The starting design was a nanobody of 120 residues, set against an RNA-binding protein from Alphaproteobacteria, or possibly one domain of it. Residues are numbered sequentially along each chain, without an antibody numbering scheme.

Target: MSDRLRLDKWLWHARFFKTRGLAQDIIQSGRMRVNGDKIHKSSREIGKGDVLTFPQADRVRVIRVIGIPLRRGSAPEAQIHYEDLDPIPSRMPEDPDAVSFPPPDA

Starting design: QVQLQESGGGLVQAGGSLRLSCAASGSIGGVILMGWYRQAPGKQRELVAAISRSGSTVYANSVKGRFTISRDNAANTVYLQMNSLKPEDTAVYYCNVEAPGPGLFVDDYWGQGTQVTVSS

A model of the two together, with the target as the first chain:
Amino acid sequence: MSDRLRLDKWLWHARFFKTRGLAQDIIQSGRMRVNGDKIHKSSREIGKGDVLTFPQADRVRVIRVIGIPLRRGSAPEAQIHYEDLDPIPSRMPEDPDAVSFPPPDA
Amino acid sequence: QVQLQESGGGLVQAGGSLRLSCAASGSIGGVILMGWYRQAPGKQRELVAAISRSGSTVYANSVKGRFTISRDNAANTVYLQMNSLKPEDTAVYYCNVEAPGPGLFVDDYWGQGTQVTVSS
Repeated sequence: MSDRLRLDKWLWHARFFKTRGLAQDIIQSGRMRVNGDKIHKSSREIGKGDVLTFPQADRVRVIRVIGIPLRRGSAPEAQIHYEDLDPIPSRMPEDPDAVSFPPPDA
Repeated sequence: QVQLQESGGGLVQAGGSLRLSCAASGSIGGVILMGWYRQAPGKQRELVAAISRSGSTVYANSVKGRFTISRDNAANTVYLQMNSLKPEDTAVYYCNVEAPGPGLFVDDYWGQGTQVTVSS
């Protein structure tokens, strides 16, 4: 019916945090934004179209909610429920023997 | 310490177009997300469109196909091209910039708002 879920459970199901408690800690610490609004309630419900900004590991993530994962499944299963708006660039070796190179001008 | 300068709002007839711009200046550690929000009287502020530093975009369903967000990364400027405007688009439009702060907190900055009025 309603495609909404508590933010802490959503983050755990979508595999952004290993446990629901870690998700709750981040939210309650004031490091979570939903659609630009700082929130502290881990029970805040979110749904499709919401944009989440939060720290994970050593960077800030920007995530659009696409769907509601019904369970904490595999990473590929989780990834269909969100879009990463600021993804980490893939590793792409430009030269197989060298890692130093001048920055591209363009 | 960050300043946002909005421009481009005004009065326009239904079916018309406006282009909003918002330039961010000052010391920003790196812009993560720039976007536009709007608030009509008596309503909650809602996301209209946002663009990440990688160029990924998000639109509210009510504006898809009519509005286009873009940015000039060198100038830390975000634009909102608003076409096929409807009276329902009447609101104050706010620019928002999100950037990383200390301890991985996200600092946000808001413009003063610019009025968009669409008459029928």

The nanobody lay across several target strands and their neighbouring loops. CDR3 rested on the target's G30, R31, R33, T53, P55 and D58 to V60, while CDR1 met V60 and V62. CDR2 gathered around the target's L85, with the binder's R53 forming a salt bridge to D86 next door. Framework residues added contacts with the target's N35, D37 and V51.

All structures and outcomes here were computed, not measured, with each change judged by how a predictive model rated the interface.

## Trial 1: L33V+L104R

The binder's L33, in CDR1, touched the target's V62, and L104, in CDR3, lay against the target's P55, D58 and R59. Swapping both was predicted to diminish binding, and the model could not place the variant reliably. Valine may have been too short, or arginine may have been repelled by the target's R59, but the two effects could not be separated.

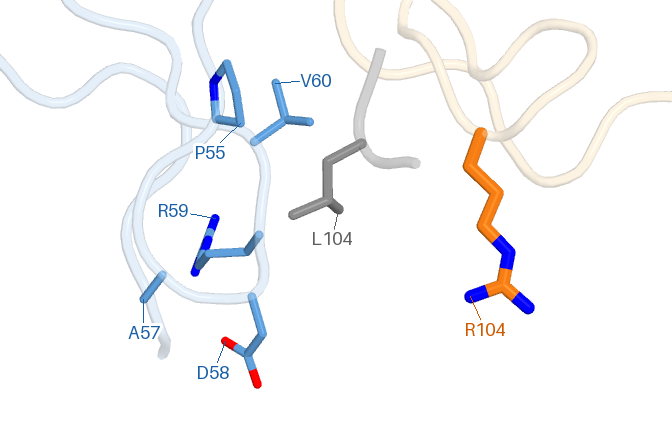
L104R, with the variant laid onto the earlier design's pose near target P55, D58 and R59, shows the old side chain in gray, the new in orange and target residues in blue. Each close-up shows one of several predicted models, with close polar atoms joined by dashes; the text follows the consensus of the predictions, so the two can differ.

## Trial 2: V106I

V106 in CDR3 made a backbone hydrogen bond to the target's R33 and packed against R33, T53 and V60. Isoleucine came out ahead in the prediction and was carried forward. It kept all these contacts and also reached the target's F54, suggesting that its extra carbon filled space that valine had left empty.

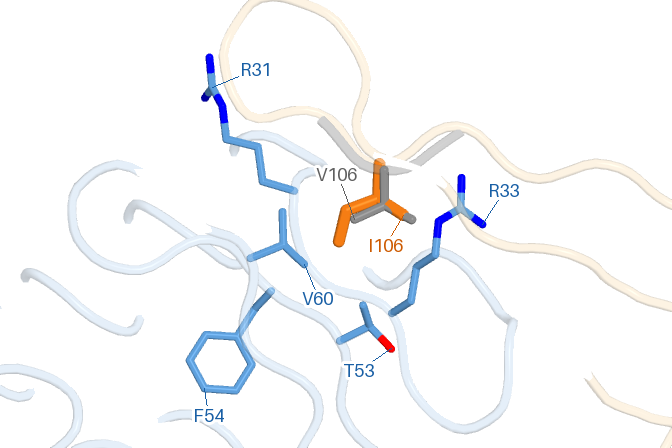
V106I is shown with target R33, T53, F54 and V60.

## Trial 3: S56I

The binder's S56, in CDR2, sat against the target's L85. The swap to isoleucine was predicted to boost binding, and it joined V106I in the best design so far. I56 covered both L85 and P87, a nonpolar pair that probably suited a hydrocarbon side chain better than a hydroxyl. Nearby, the binder's S54 moved its hydrogen bond from the backbone of L85 to D86.

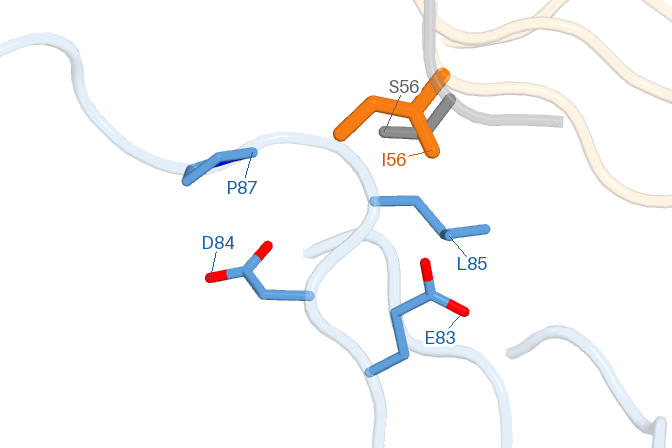
S56I is shown beside target L85 and P87.

## Trial 4: I56W

Tryptophan next replaced the isoleucine lying on the target's L85 and P87. This variant fell far behind in the prediction, with no dependable bound arrangement. The rigid double ring was perhaps too large to sit where isoleucine had.

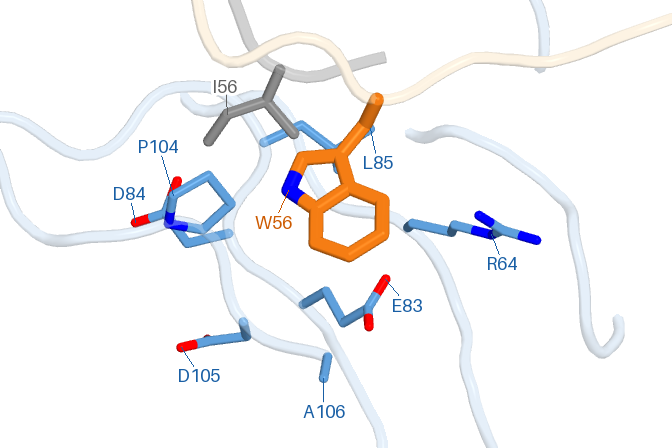
I56W is shown with target R64, E83, D84 and L85.

## Trial 5: V58Q

V58 in CDR2 packed against the target's R64 and L85. Glutamine there was predicted to diminish binding sharply, and the complex became too uncertain for contacts to be read. A longer, polar side chain plausibly made a poor substitute for a compact nonpolar one beside L85.

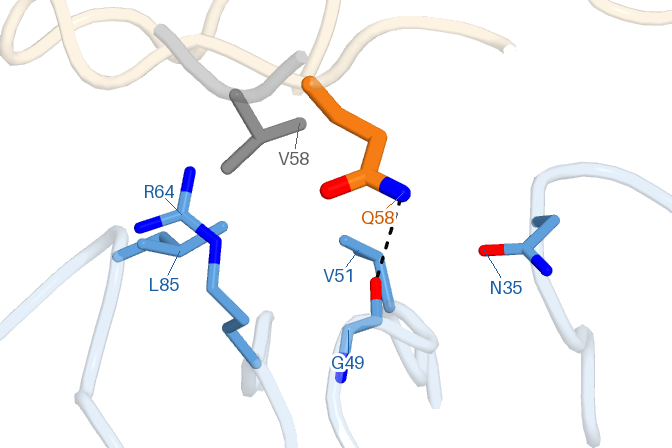
V58Q is shown among target V51, R64 and L85.

## Trial 6: I56V

The binder's I56, spanning the target's L85 and P87, was shortened by one carbon. Valine came out behind in the prediction. It still touched L85 but no longer P87, just as serine had, so reaching the proline appeared to be part of isoleucine's advantage.

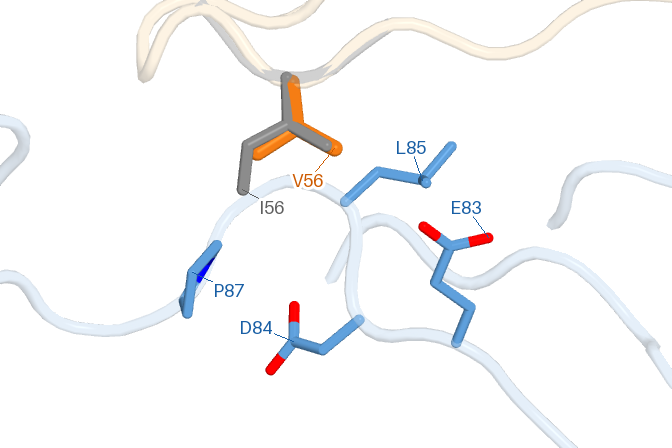
I56V is shown near target L85 and P87, with the old binder laid onto the new pose.

## Trial 7: I106L

The binder's I106, in contact with the target's R33, T53, F54 and V60, was exchanged for its isomer leucine. The swap was predicted to diminish binding. The backbone hydrogen bond to R33 survived, but the F54 contact disappeared, as did the packing of the binder's E98 on R33 and of its F105 on G30. With size unchanged, the position of the branch was the likely cause.

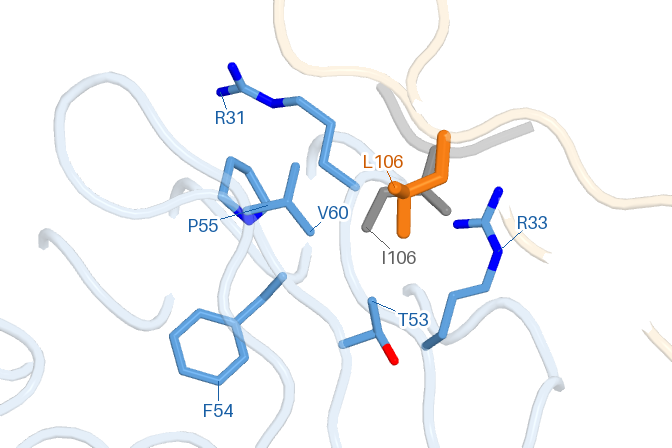
I106L is shown with target R33, T53, F54 and V60.

## Trial 8: I56Y

Tyrosine was placed at binder position 56, where isoleucine met the target's L85 and P87. The prediction put it far behind the best design so far and gave no trustworthy complex. Taken with tryptophan, this suggested that the site had little room for an aromatic ring.

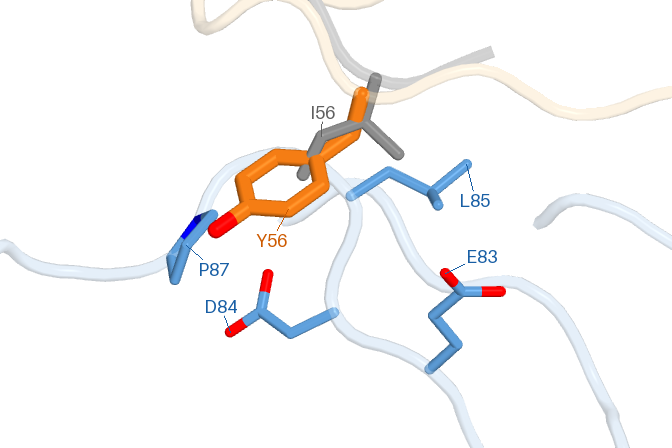
I56Y is shown with target E83, D84, L85 and P87.

## Trial 9: I56F+V58P

Two CDR2 residues changed together: I56, which touched the target's L85 and P87, and V58, which touched R64 and L85. The pair was predicted to diminish binding greatly, leaving the nanobody without a settled position. Phenylalanine may have shared the difficulty of the other rings, while proline, which lacks a backbone NH, may have distorted the binder's strand. Either could have been enough.

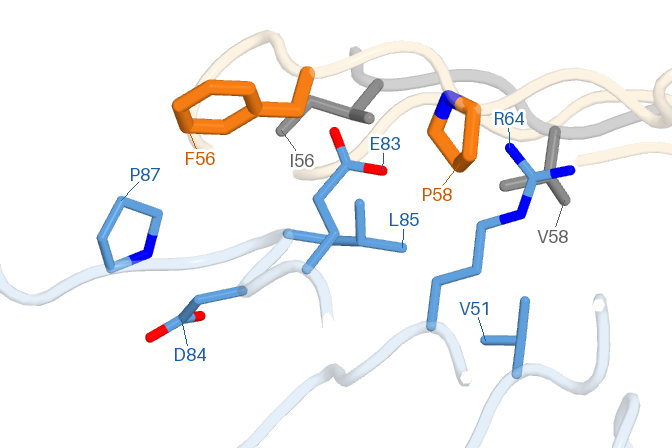
I56F+V58P is shown with target V51, R64, L85 and P87.

## Trial 10: L33W+D108Y

The binder's L33 rested on the target's V62, and D108 in CDR3 packed against the target's R33 and formed a salt bridge with it. With aromatic residues at both positions, the design came out far behind in the prediction and could not be placed with confidence. Tyrosine could not supply the salt bridge and tryptophan may have crowded V62, although neither swap was tested alone.

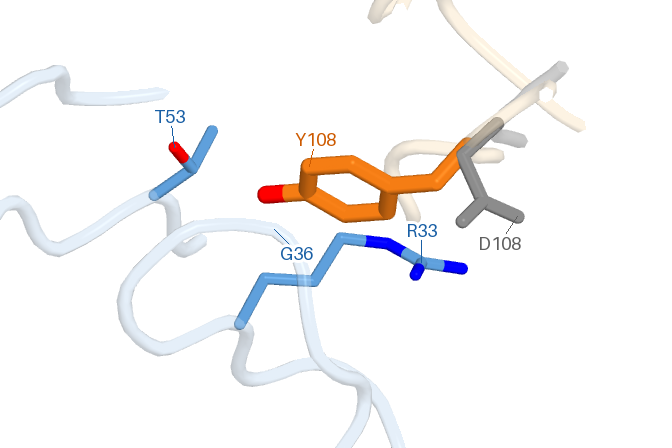
D108Y is shown near target R33, G36 and T53, with the variant laid onto the earlier design's pose.

## Trial 11: E98D

E98 in CDR3 lay against the target's R33 and T53 and hydrogen-bonded to T53. Aspartate, with the same charge and one carbon fewer, was predicted to diminish binding severely. No reliable complex emerged, but the result implied that charge alone was insufficient and that the carboxylate needed glutamate's length to reach T53.

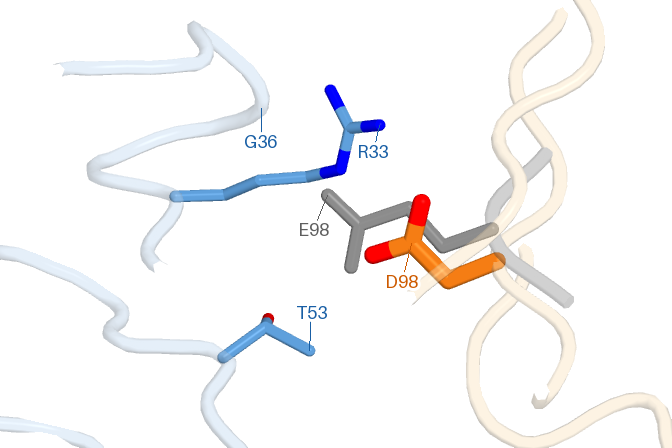
E98D is shown with target R33, G36 and T53.

## Trial 12: S54Y+I106F

The binder's S54 hydrogen-bonded to the target's D86, while I106 fitted among R33, T53, F54 and V60. The double swap landed far behind in the prediction, and its placement was uncertain. A ring at 106 could have overfilled a site already sensitive to shape, but a contribution from the tyrosine could not be excluded.

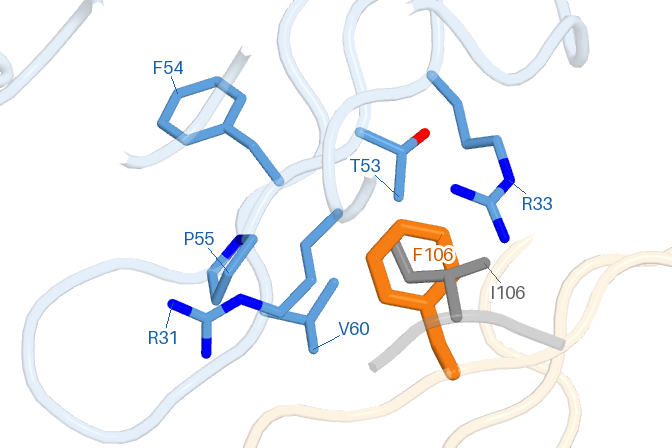
I106F is shown among target R33, T53, F54 and V60.

## Trial 13: F105W

F105 in CDR3 lay over the target's G30 and R31. Tryptophan was predicted to boost binding and was retained. It touched the same two residues, while the neighbouring L104 gained packing on the target's R59 and V60, and the framework's L47 lost its contact with V51. Glycine leaves the backbone exposed and arginine offers a long flank, so a broader ring may have covered them better and helped seat the loop.

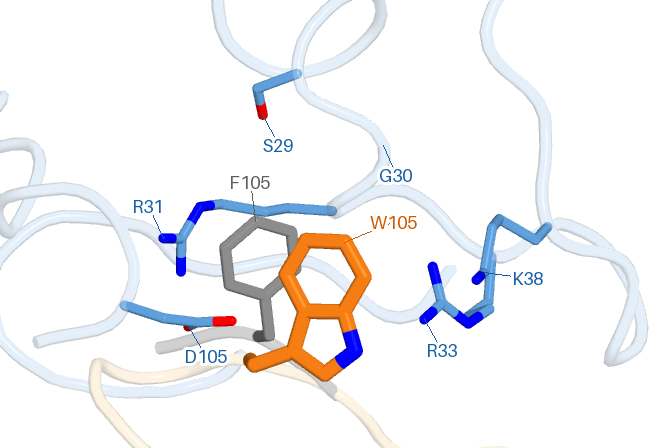
F105W is shown with target S29, G30, R31 and R33.

## Trial 14: S52D

S52 in CDR2 touched the target's L85 and hydrogen-bonded to its backbone. Predicted binding was greatly diminished with aspartate, and the model found no convincing way to seat the binder. A carboxylate cannot donate a hydrogen bond as a hydroxyl can, and it would also have brought negative charge close to the target's D86.

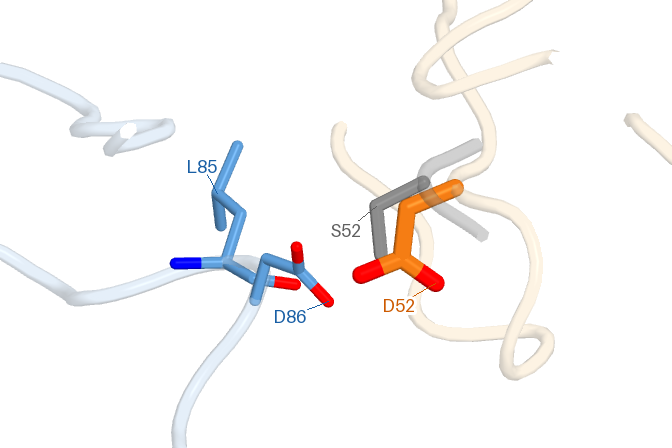
S52D is shown beside target L85 and D86, with the variant laid onto the earlier design's pose.

## Trial 15: S54R

Arginine replaced the binder's S54, the serine hydrogen-bonded to the target's D86. The variant came out about level in the prediction and was not kept. R54 formed a salt bridge with D86, hydrogen-bonded to the backbone of P87 and touched P89, and the binder's I32 and L47 also gained contacts. Losses elsewhere may have offset these gains: the binder's Y59 gave up a backbone hydrogen bond to the target's R64, L104 left V60, and D108 stopped packing on R33.

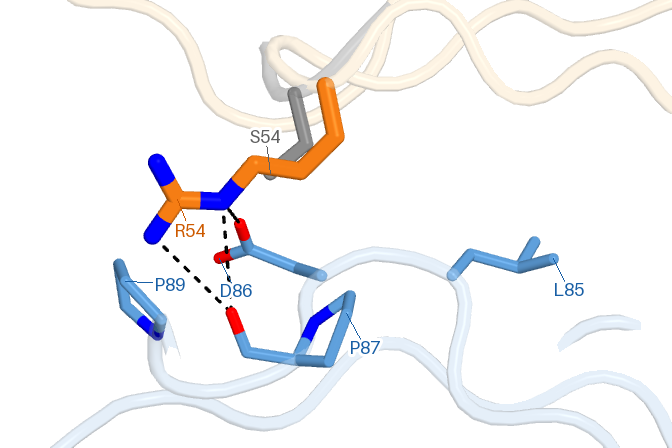
S54R is shown with target D86, P87 and P89.

## Trial 16: S54G+L104E

The binder's S54 was bonded to the target's D86, and L104 spread across P55, D58, R59 and V60. Changing both was predicted to diminish binding by a wide margin. G54 made no lasting contact. E104 gained a salt bridge to the target's R31, but kept only P55 of its packing partners and sat near the like-charged D58. The binder's Y59 also lost its hydrogen bond, and D108 its packing on R33. The new ion pair seemingly could not repay these losses, though each swap's share was unclear.

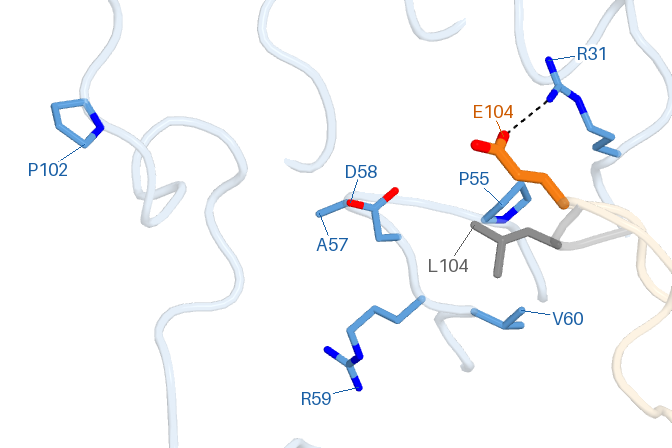
L104E is shown with target R31, P55, D58, R59 and V60.

## Trial 17: M34A+S54R

M34 in CDR1 had no persistent contact with the target, whereas S54 hydrogen-bonded to the target's D86. Together the swaps came out ahead in the prediction, and both were carried forward. R54 again engaged D86, P87 and P89. The binder's I32 gained the target's V62 and L47 gained V51, while Y59 lost its bond to R64.

This time L104 and D108 kept their packing. Since S54R alone had made no clear difference, M34A appeared to matter, by itself or together with the arginine. A34 made no steady contact either, so its effect was presumably indirect, perhaps through the packing of the nanobody's core.

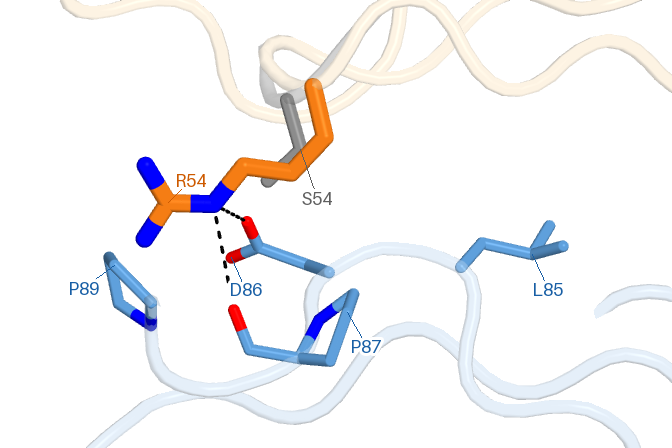
S54R is shown beside target L85, D86, P87 and P89.

## Trial 18: G30S+G55R

Neither the binder's G30, in CDR1, nor its G55, in CDR2, touched the target consistently. Swapping both left predicted binding essentially unchanged, and the glycines stayed. The new side chains found no stable partners, and R54 lost its salt bridge to the target's D86 and its hydrogen bond to P87. That this cost so little suggested those bonds were not decisive.

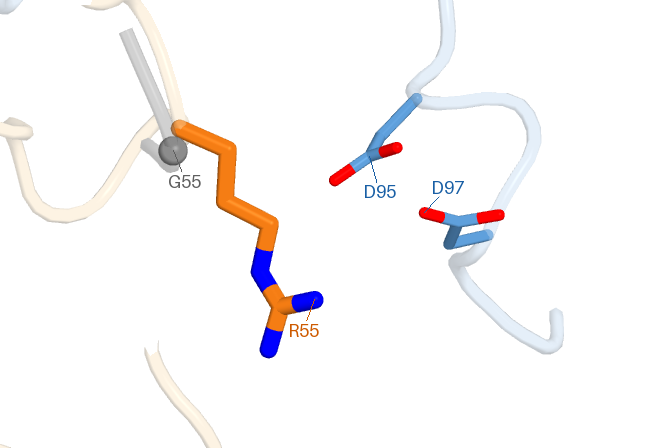
G55R is shown with target D95 and D97.

## Trial 19: I106L

The binder's I106 still touched the target's R33, T53, F54 and V60 when leucine was tried there again, now alongside A34, R54 and W105. It came out behind in the prediction. F54 was once more the lost contact, supporting the inference that isoleucine's shape mattered in both backgrounds.

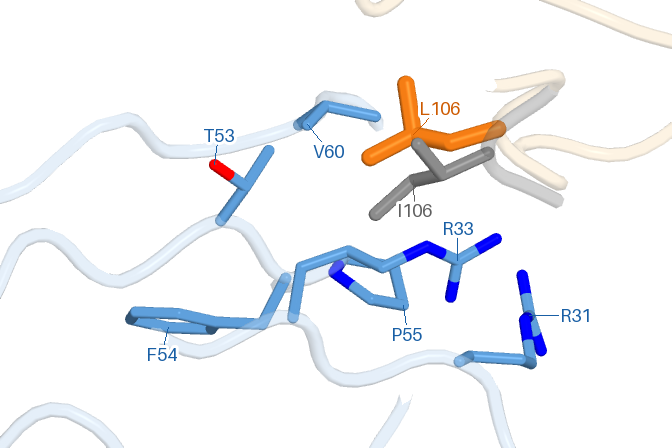
I106L is shown among target R33, T53, F54 and V60.

## What the target wants from a binder

The best design overall came from trial 17 and carried M34A+S54R+S56I+F105W+V106I. It came out far ahead of the start in the prediction, with a confidently modelled interface.

Final design: QVQLQESGGGLVQAGGSLRLSCAASGSIGGVILAGWYRQAPGKQRELVAAISRRGITVYANSVKGRFTISRDNAANTVYLQMNSLKPEDTAVYYCNVEAPGPGLWIDDYWGQGTQVTVSS

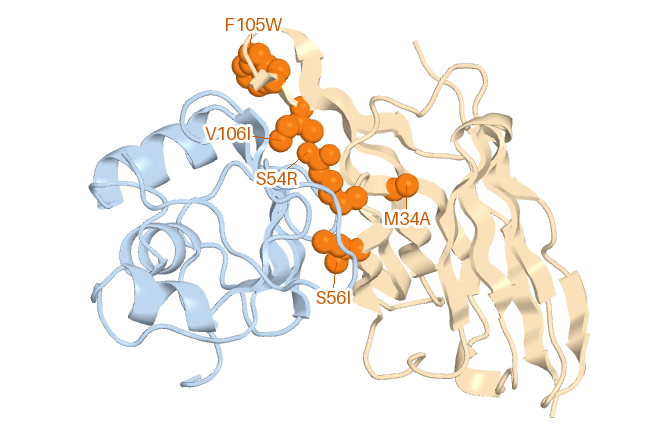
The whole final complex is shown with the target in pale blue, the binder in pale orange and the side chains that differ from the start as orange spheres.

The predictions favored a close fit at two patches. In CDR3, they favored isoleucine at 106, reaching the target's F54, and tryptophan at 105, covering G30 and R31. Position 98 called for the full length of glutamate to meet the target's T53. The binder's L104 on P55, D58, R59 and V60, its D108 paired with R33, and its L33 on V62 seemed worth keeping, although they were only changed in double swaps.

Around the target's L85, the predictions favored a small hydrogen-bond donor at binder position 52, isoleucine at 56 to reach P87, and a compact nonpolar valine at 58. Arginine at 54 suited the acidic D86, but came out ahead only when paired with alanine at 34.

The predictions argued against aromatic rings or a shorter side chain at 56, leucine or valine at 106, aspartate at 52 or 98, and glutamine at 58. On this target, they rewarded side chains of matching length and shape more dependably than added salt bridges.